Student: Which surface of the target, a DUF3253 domain-containing protein from Azohydromonas, does this nanobody cover?

Target: MTPDPPPADDVACAIERALLDLLAARDASASVCPSEVARQLWPAAWREHLSDVRAVARVLAVQGRVTVTQRGRVLDPQAPWRGALRLALGGRDNRVA

Starting nanobody: QVQLQESGGGLVQPGGSLRLSCAASGRTFSNAAMSWFRQAPGKEREFVAVALGSGGSTFYADSVQGRFTVSRDDAKNTVYLQMNSLKPEDTAVYYCAIDDVGYSGDAYTYWGQGTQVTVSA

Predicted structure:
């Protein structure tokens, strides 16, 4: 459990919030790409921050909070990722049951 | 023209320590996350650690959490991996990696050539 306030990276928290808010605003089967998250936070400079968004997505996927997919396949968050990714809620099946 | 060069690998006893460095050149990556991956003989390359470009957060694979520390020096365009309490299972080639999406619209990963870490008695 992370205490409040963590010795937090404001950027990492902002990325997490933006990703989870985008996913919450959509249908349960919906997904977003990392660029959608980056564009919400950095509209004029989103490409420069895409690397951080992908890194935070990996962390959330290790925690089971997000599922990373590519062309319908779930990717291993421990493996290298190549190409475009989709991000979806991963924790829905274990946190509410 | 972008180059990533790892250094600091070598042979070390179990329980020992090593510090890896990765210097980036050709352009500045102060906004990009800098990652370490490793590949053991006969295995797939796997994530080790990442330092975010903005805000300074770091994250680790479970297998190295508490033993490895990633840090960066943006003035030197360099990322470091301090590896403590090394185990034979940590034997691998260690690669520095940066993801970039800006050049052609495609995701592209820059990789270093790797530095060998060998942990044996």
């Amino acid at each position: 459990m992370t205490p409040d306030p963590p010795p937090a990276d404001d950027v990492a928290c902002a990325i997490e919030r933006a990703l989870l808010d985008l996913l919450a605003a959509r249908d349960a089967s919906a997904s977003v790409c990392p660029s959608e998250v980056a564009r919400q936070l950095w509209p004029a400079a989103w490409r420069e921050h895409l690397s951080d968004v992908r890194a935070v997505a990996r962390v959330l996927a290790v925690q089971g909070r997000v599922t990373v997919t590519q062309r319908g396949r779930v990717l291993d968050p421990q493996a290298p990722w190549r190409g475009a990714l989709r991000l979806a809620l991963g924790g829905r099946d274990n946190r509410v049951a | 023209q972008v180059q990533l060069q790892e250094s600091g690998g070598g042979l070390v006893q179990p329980g020992g320590s090593l510090r890896l460095s990765c210097a980036a050149s050709g352009r500045t990556f102060s906004n990009a996350a800098m990652s370490w991956f490793r590949q053991a003989p006969g295995k797939e390359r796997e994530f080790v650690a990442v330092a975010l470009g903005s805000g300074g957060s770091t994250f680790y694979a479970d297998s190295v959490q508490g033993r490895f520390t990633v840090s960066r020096d943006d003035a030197k365009n360099t990322v470091y991996l301090q590896m403590n309490s090394l185990k034979p299972e940590d034997t691998a080639v260690y690669y520095c990696a940066i993801d970039d999406v800006g050049y052609s619209g495609d995701a592209y990963t820059y990789w270093g050539q790797g530095t060998q870490v060998t942990v044996s008695a």

Tutor: A helical face and neighbouring loops, mixing small hydrophobic side chains with charged ones. Structures and binding effects here are computed, not measured. Numbering runs sequentially along each chain, and every mutation is in the binder. The best design so far is our template.

Student: Binder Asn31 grazes target Glu48 and Asp52; Ala33 hydrogen-bonds to target Ser51, Gly53 to Asp52, and Asp99 salt-bridges Arg54. Is N31I+A33S+G53W+D99N likely to reinforce the interaction?

Tutor: No, it is predicted to undermine it. Ile31 meets target Glu48, Ser33 adds a bond to Ser51 and Trp53 reaches His49, but neutral Asn99 loses the salt bridge, a possible cost.

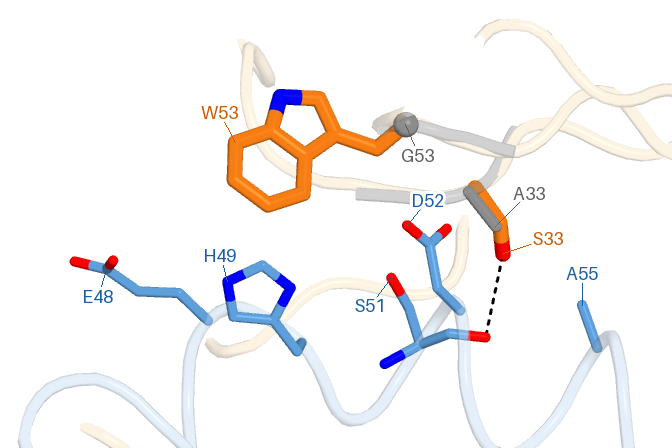
A33S and G53W near target His49, Ser51 and Asp52, with old side chains gray, new ones orange and target residues blue. These views use one predicted model apiece and draw its polar contacts as dashes; the text counts only contacts that most of the models share.

Student: Ala33 rests on target Ser51, Ser57 brushes Asp9 and Ala12, and Gly102 brushes Arg47. Does A33E+S57L+G102I compromise recognition?

Tutor: Yes, severely, in the prediction. No reliable bound arrangement emerges, leaving no contacts to interpret. Glu33 might be too large and acidic so near target Asp52.

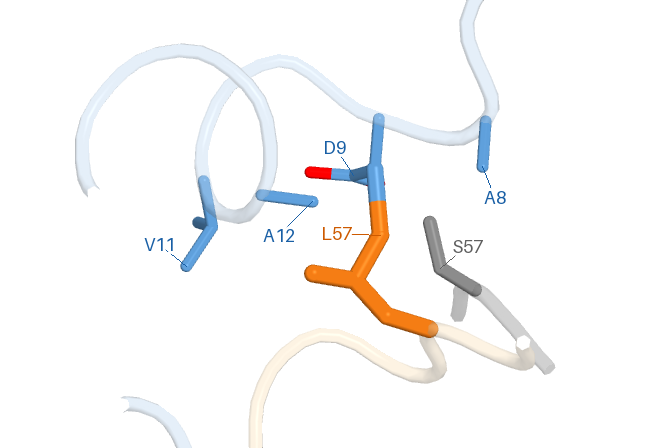
S57L beside target Asp9, Val11 and Ala12.

Student: Ala32 skims target Ser51, and Tyr103 has no lasting contact. Does A32P+Y103S favour binding or disfavour it?

Tutor: The prediction favours it, so this becomes the template. Pro32 still skims target Ser51, and Ser103 just reaches Arg47. Such faint contacts explain little; proline may stiffen CDR1.

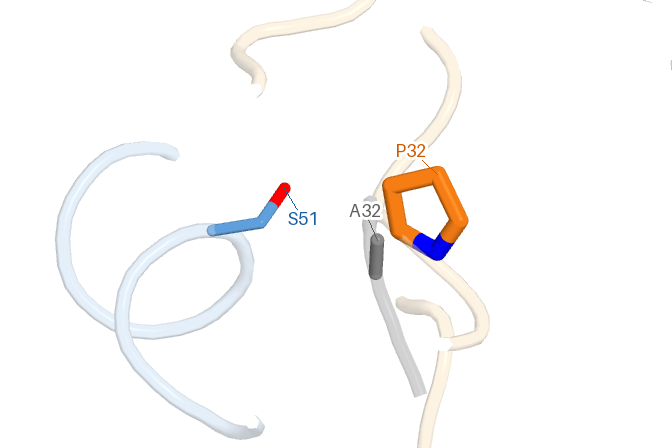
A32P beside target Ser51.

Student: Ser30 grazes target Glu48, Thr109 grazes Trp81, and Met34 makes no stable contact. How does S30G+M34R+T109D compare?

Tutor: It is predicted to bind better, and we keep all three mutations. Gly30 and Arg34 add no contacts, but Asp109 approaches target Arg82, and binder Asp99 now lies against Arg54. An acid may suit this basic patch.

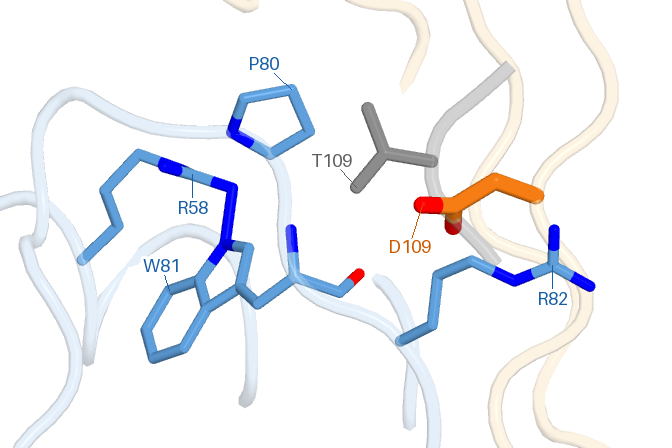
T109D near target Trp81 and Arg82.

Student: Gly53 and Ala107 bond through their backbones to target Asp52 and Gly83, while Ser103 brushes Arg47. Is G53E+S103P+A107S an upgrade?

Tutor: No, a predicted downgrade. Pro103 bonds to target Arg47 and Ser107 to Gly83, but Glu53 puts negative charge beside Asp52, and binder residues 53 and 54 lose their backbone bonds to it. Repulsion probably contributes.

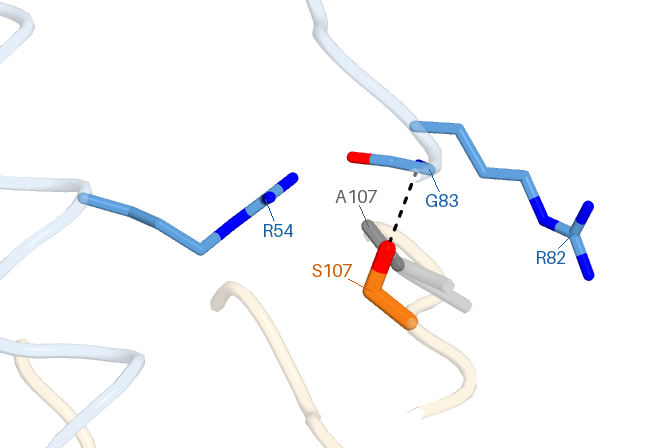
A107S near target Arg54, Arg82 and Gly83.

Student: Val50 lightly touches target Ala55, and Gly102's backbone now bonds to Arg47. Is V50Q+G102N a tighter or looser binder?

Tutor: Looser, as modelled. Gln50 bonds to target Ala55's backbone, while Asn102 loses Arg47. Burying a polar amide beside alanine may cost more than the bond repays.

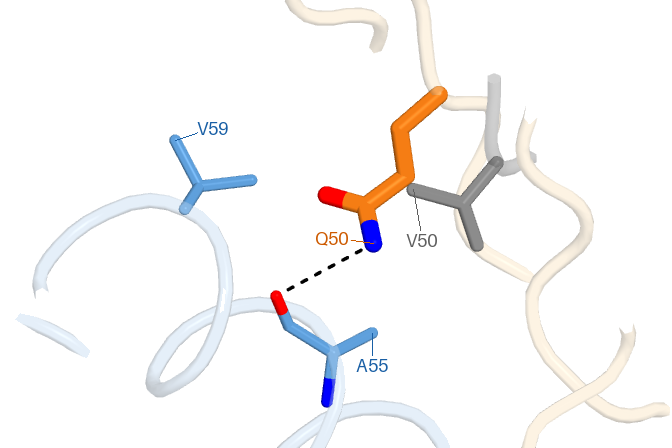
V50Q beside target Ala55 and Val59.

Student: Asn31 skims target Glu48, and Asp109 skims Trp81 and Arg82. Would N31T+D109T reinforce the interaction?

Tutor: No, the prediction leaves it about as is, and the template stays. Thr31 still skims target Glu48, Thr109 bonds to Trp81's backbone, and binder Asp99 loses its packing on Arg54. So the acid at 109 seems dispensable.

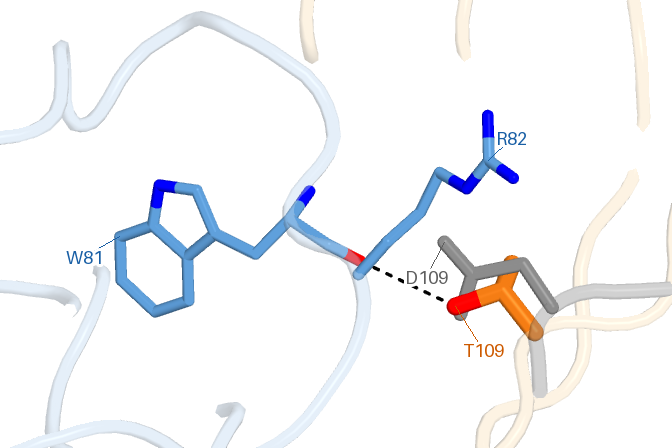
D109T beside target Trp81 and Arg82.

Student: Phe29 lies against target Arg47 and Glu48, with Gly30 grazing the latter. Ser54 touches target Val11 and bonds to His49 and Asp52; Gly55 brushes Ala8, Asp9 and Val11. Does F29M+G30P+S54G+G55Q compromise recognition?

Tutor: Yes, predicted recognition suffers. Met29 and Pro30 only graze target Glu48, and Gly54 keeps just the Asp52 bond. Gln55 reaches target Val11, apparently too little compensation for the lost ring and hydroxyl.

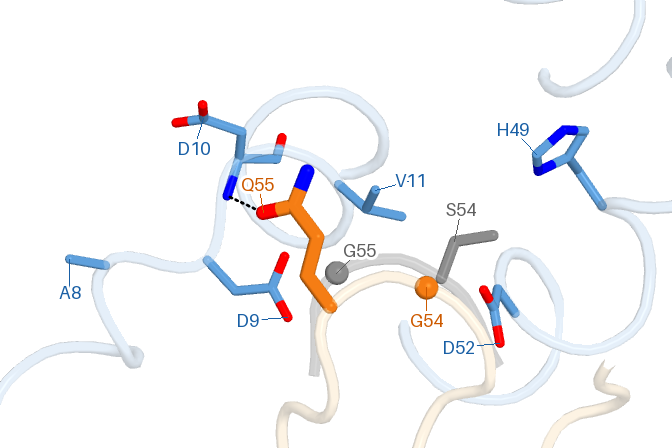
S54G and G55Q near target Val11, His49 and Asp52.

Student: Gly53 and Ser54 hold target Asp52, Gly102 holds Arg47, and Gly105 has no regular partner. Does G53Y+S54I+G102D+G105K favour binding?

Tutor: It is expected to disfavour it. The bonds to target Asp52 survive, but Ile54 only packs where serine bonded to His49, Asp102 loses Arg47, and Lys105 finds nothing. Binder Phe37 and Arg45 leave target Pro80, suggesting the whole nanobody shifts.

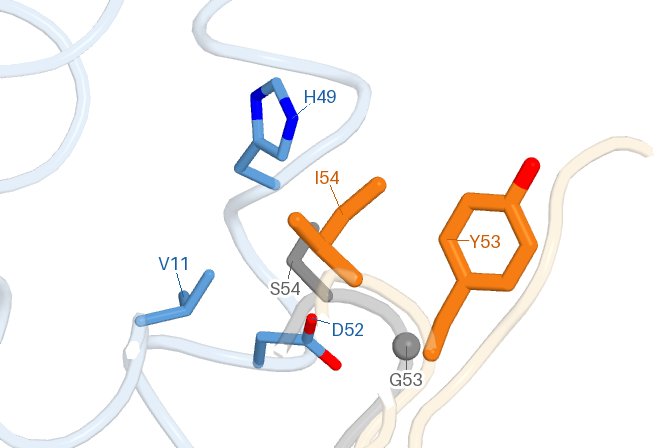
S54I and G53Y near target Val11, His49 and Asp52.

Student: Gly30 and Asn31 both sit at the fringe of target Glu48. How does G30S+N31I compare?

Tutor: Predicted binding is comparable, so the template stands. Ser30 loses contact while Ile31 settles against target Glu48. Binder Asp99 shifts its packing from target Arg54 to Ser51, and Leu52 leaves Val56. The gains and losses may cancel.

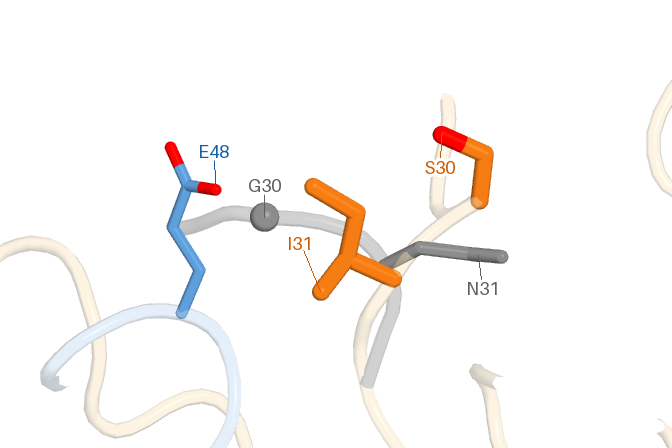
N31I and G30S beside target Glu48.

Student: Leu52 nestles against target Ala12, Asp52 and Val56; Gly53 bonds to Asp52, and Gly56 grazes Ala8. Is L52I+G53A+G56S an upgrade?

Tutor: No, a computed downgrade. Ala53 and Ser56 keep their contacts, but Ile52 trades target Ala12 and Val56 for Val11. Isoleucine branches nearer the backbone and may fit this hydrophobic patch poorly.

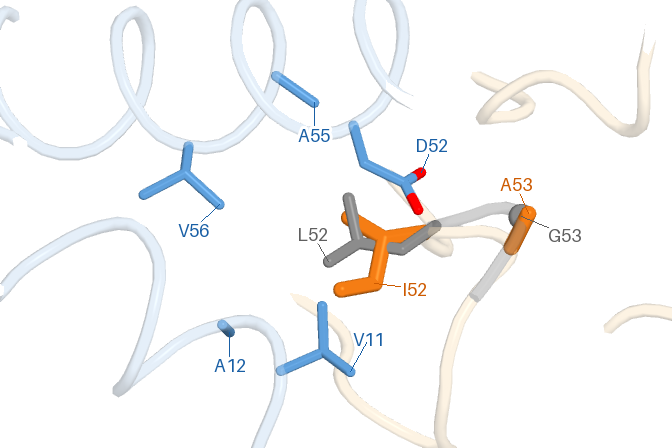
L52I and G53A near target Val11, Ala12, Asp52 and Val56.

Student: Ser57 brushes target Asp9 and Ala12, Asp99 bonds to Ser51 and salt-bridges Arg54, and Gly102 bonds to Arg47. Is S57K+D99Q+G102W tighter or looser?

Tutor: Neither; predicted affinity roughly matches the template, which stays. Lys57 leans on target Ala12, and Trp102 only grazes Arg47. Gln99 packs against and hydrogen-bonds to target Arg54, perhaps standing in for the salt bridge.

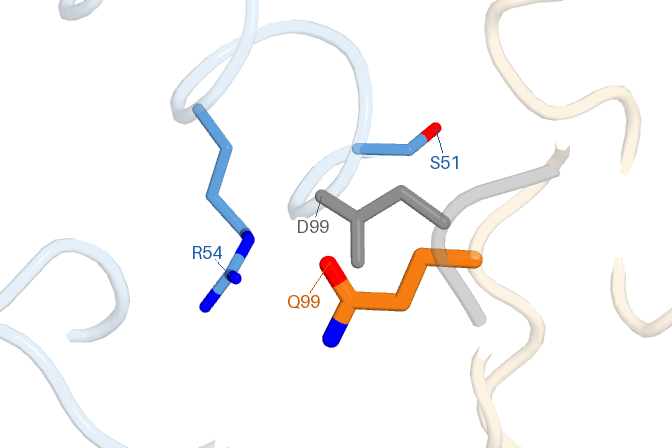
D99Q beside target Ser51 and Arg54.

Student: Gly30 skims target Glu48, Ala107 pairs backbones with Gly83, and Asp109 skims Trp81 and Arg82. Should G30S+A107F+D109L reinforce the interaction?

Tutor: No, it is predicted to weaken it. Ser30 still skims target Glu48. Phe107 lies against target Leu50, Arg54 and Gly83 but loses the backbone bond, and Leu109 only brushes Pro80 and Trp81. Greasy bulk may be a poor trade near these arginines.

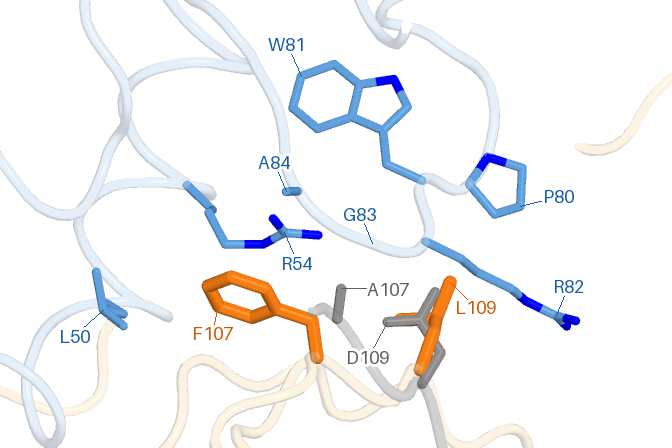
A107F and D109L near target Leu50, Arg54, Trp81 and Gly83.

Student: Phe29 covers target Arg47 and Glu48, Gly53 bonds to Asp52, Gly56 grazes Ala8, and Asp99 engages Ser51 and Arg54. Does F29I+G53H+G56F+D99V compromise recognition?

Tutor: Yes, according to the prediction. Ile29 and His53 keep their contacts and Phe56 rests on target Ala8, but Val99 abandons Arg54. Binder Ser54 also loses its bond to target Asp52, and Leu52 leaves Val56. The missing polar links plausibly matter.

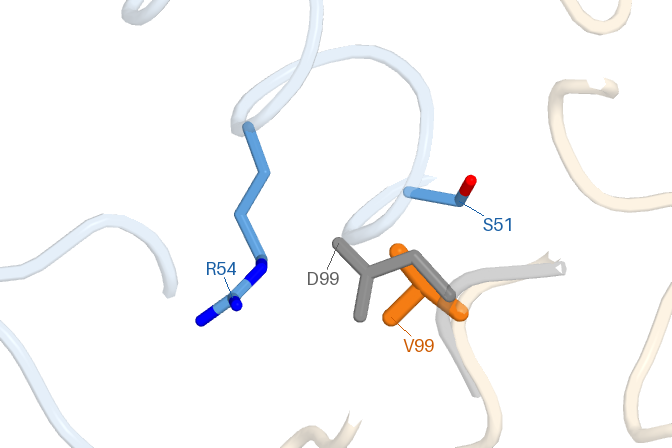
D99V beside target Ser51 and Arg54.

Student: Asn31 grazes target Glu48, Pro32 grazes Ser51 and Asp52, and neither Asp106 nor Tyr108 has a steady partner. Does N31T+P32Y+D106G+Y108T favour binding?

Tutor: It does in the prediction, and becomes the template. Thr31 and Tyr32 touch that same patch only lightly, and Gly106 and Thr108 stay clear. Binder Leu52 even leaves target Val56, and Asp99 loses its Ser51 bond. The contacts don't explain the gain.

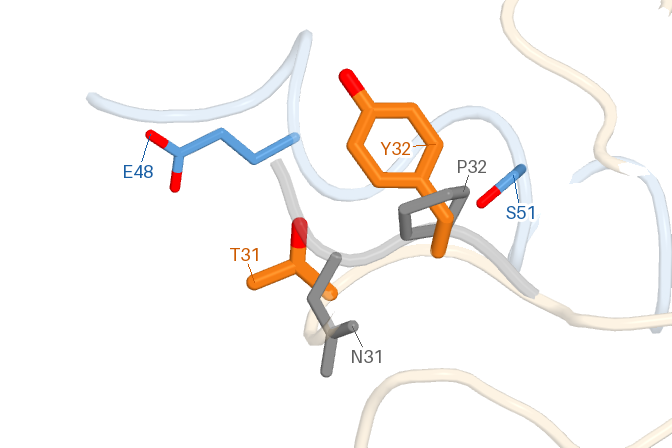
P32Y and N31T near target Glu48 and Ser51.

Student: Ala33 holds target Ser51, Ser57 brushes Ala12, and Asp99 and Val101 lie against Arg54, the former with a salt bridge. How does A33Q+S57W+D99E+V101D compare?

Tutor: It is predicted to bind worse. Gln33 adds target Asp52 and Ala55, and Trp57 covers Pro6, Asp10 and Ala12. However, Glu99 turns to target Arg58 and Trp81, Asp101 only grazes Leu50, and binder Gly55 loses a backbone bond to Ala8. Deserting target Arg54 may outweigh the additions.

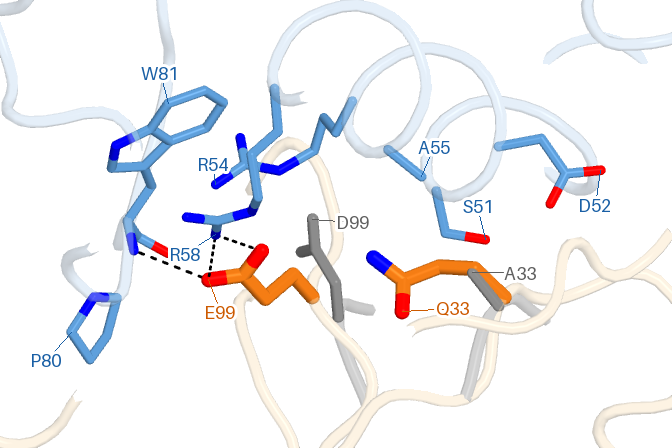
A33Q and D99E near target Ser51, Arg54, Arg58 and Trp81.

Student: Which design comes out best, and what does this target want?

Tutor: The one carrying S30G+N31T+A32Y+M34R+Y103S+D106G+Y108T+T109D, predicted to bind far better than the start, with a confidently modelled interface.

Final nanobody: QVQLQESGGGLVQPGGSLRLSCAASGRTFGTYARSWFRQAPGKEREFVAVALGSGGSTFYADSVQGRFTVSRDDAKNTVYLQMNSLKPEDTAVYYCAIDDVGSSGGATDYWGQGTQVTVSA

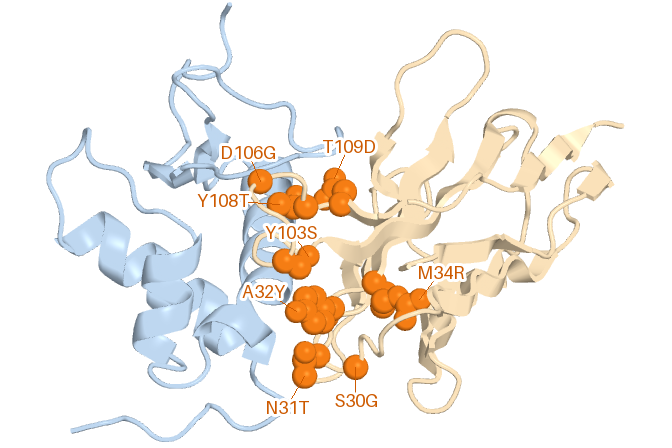
The final complex, target pale blue and binder pale orange, with side chains that differ from the start as orange spheres.

Tutor: The predictions favour preserving the central contacts and varying the loop edges, though mutations always came in groups, so individual roles are inferred.

In the framework, binder Phe37, Arg45, Phe47 and Trp111 supply broad side chains against target Arg58, Gln78 and Pro80. Hydrophobic Val50, Leu52 and Phe59 cover target Ala55, Ala12 and Val59. Small Ala33 fits against target Ser51, while Gly53 and Ser54 offer backbone bonds to Asp52, and Gly55 to Ala8. Target Arg54 appears to want a polar partner at binder position 99, aspartate or possibly glutamine, with Val101 alongside.

The predictions argue against enlarging Ala33, placing an acid beside target Asp52, or giving up Arg54 for contacts elsewhere. Above all, they favour glycine at binder position 53, since every mutant that replaces it fares worse.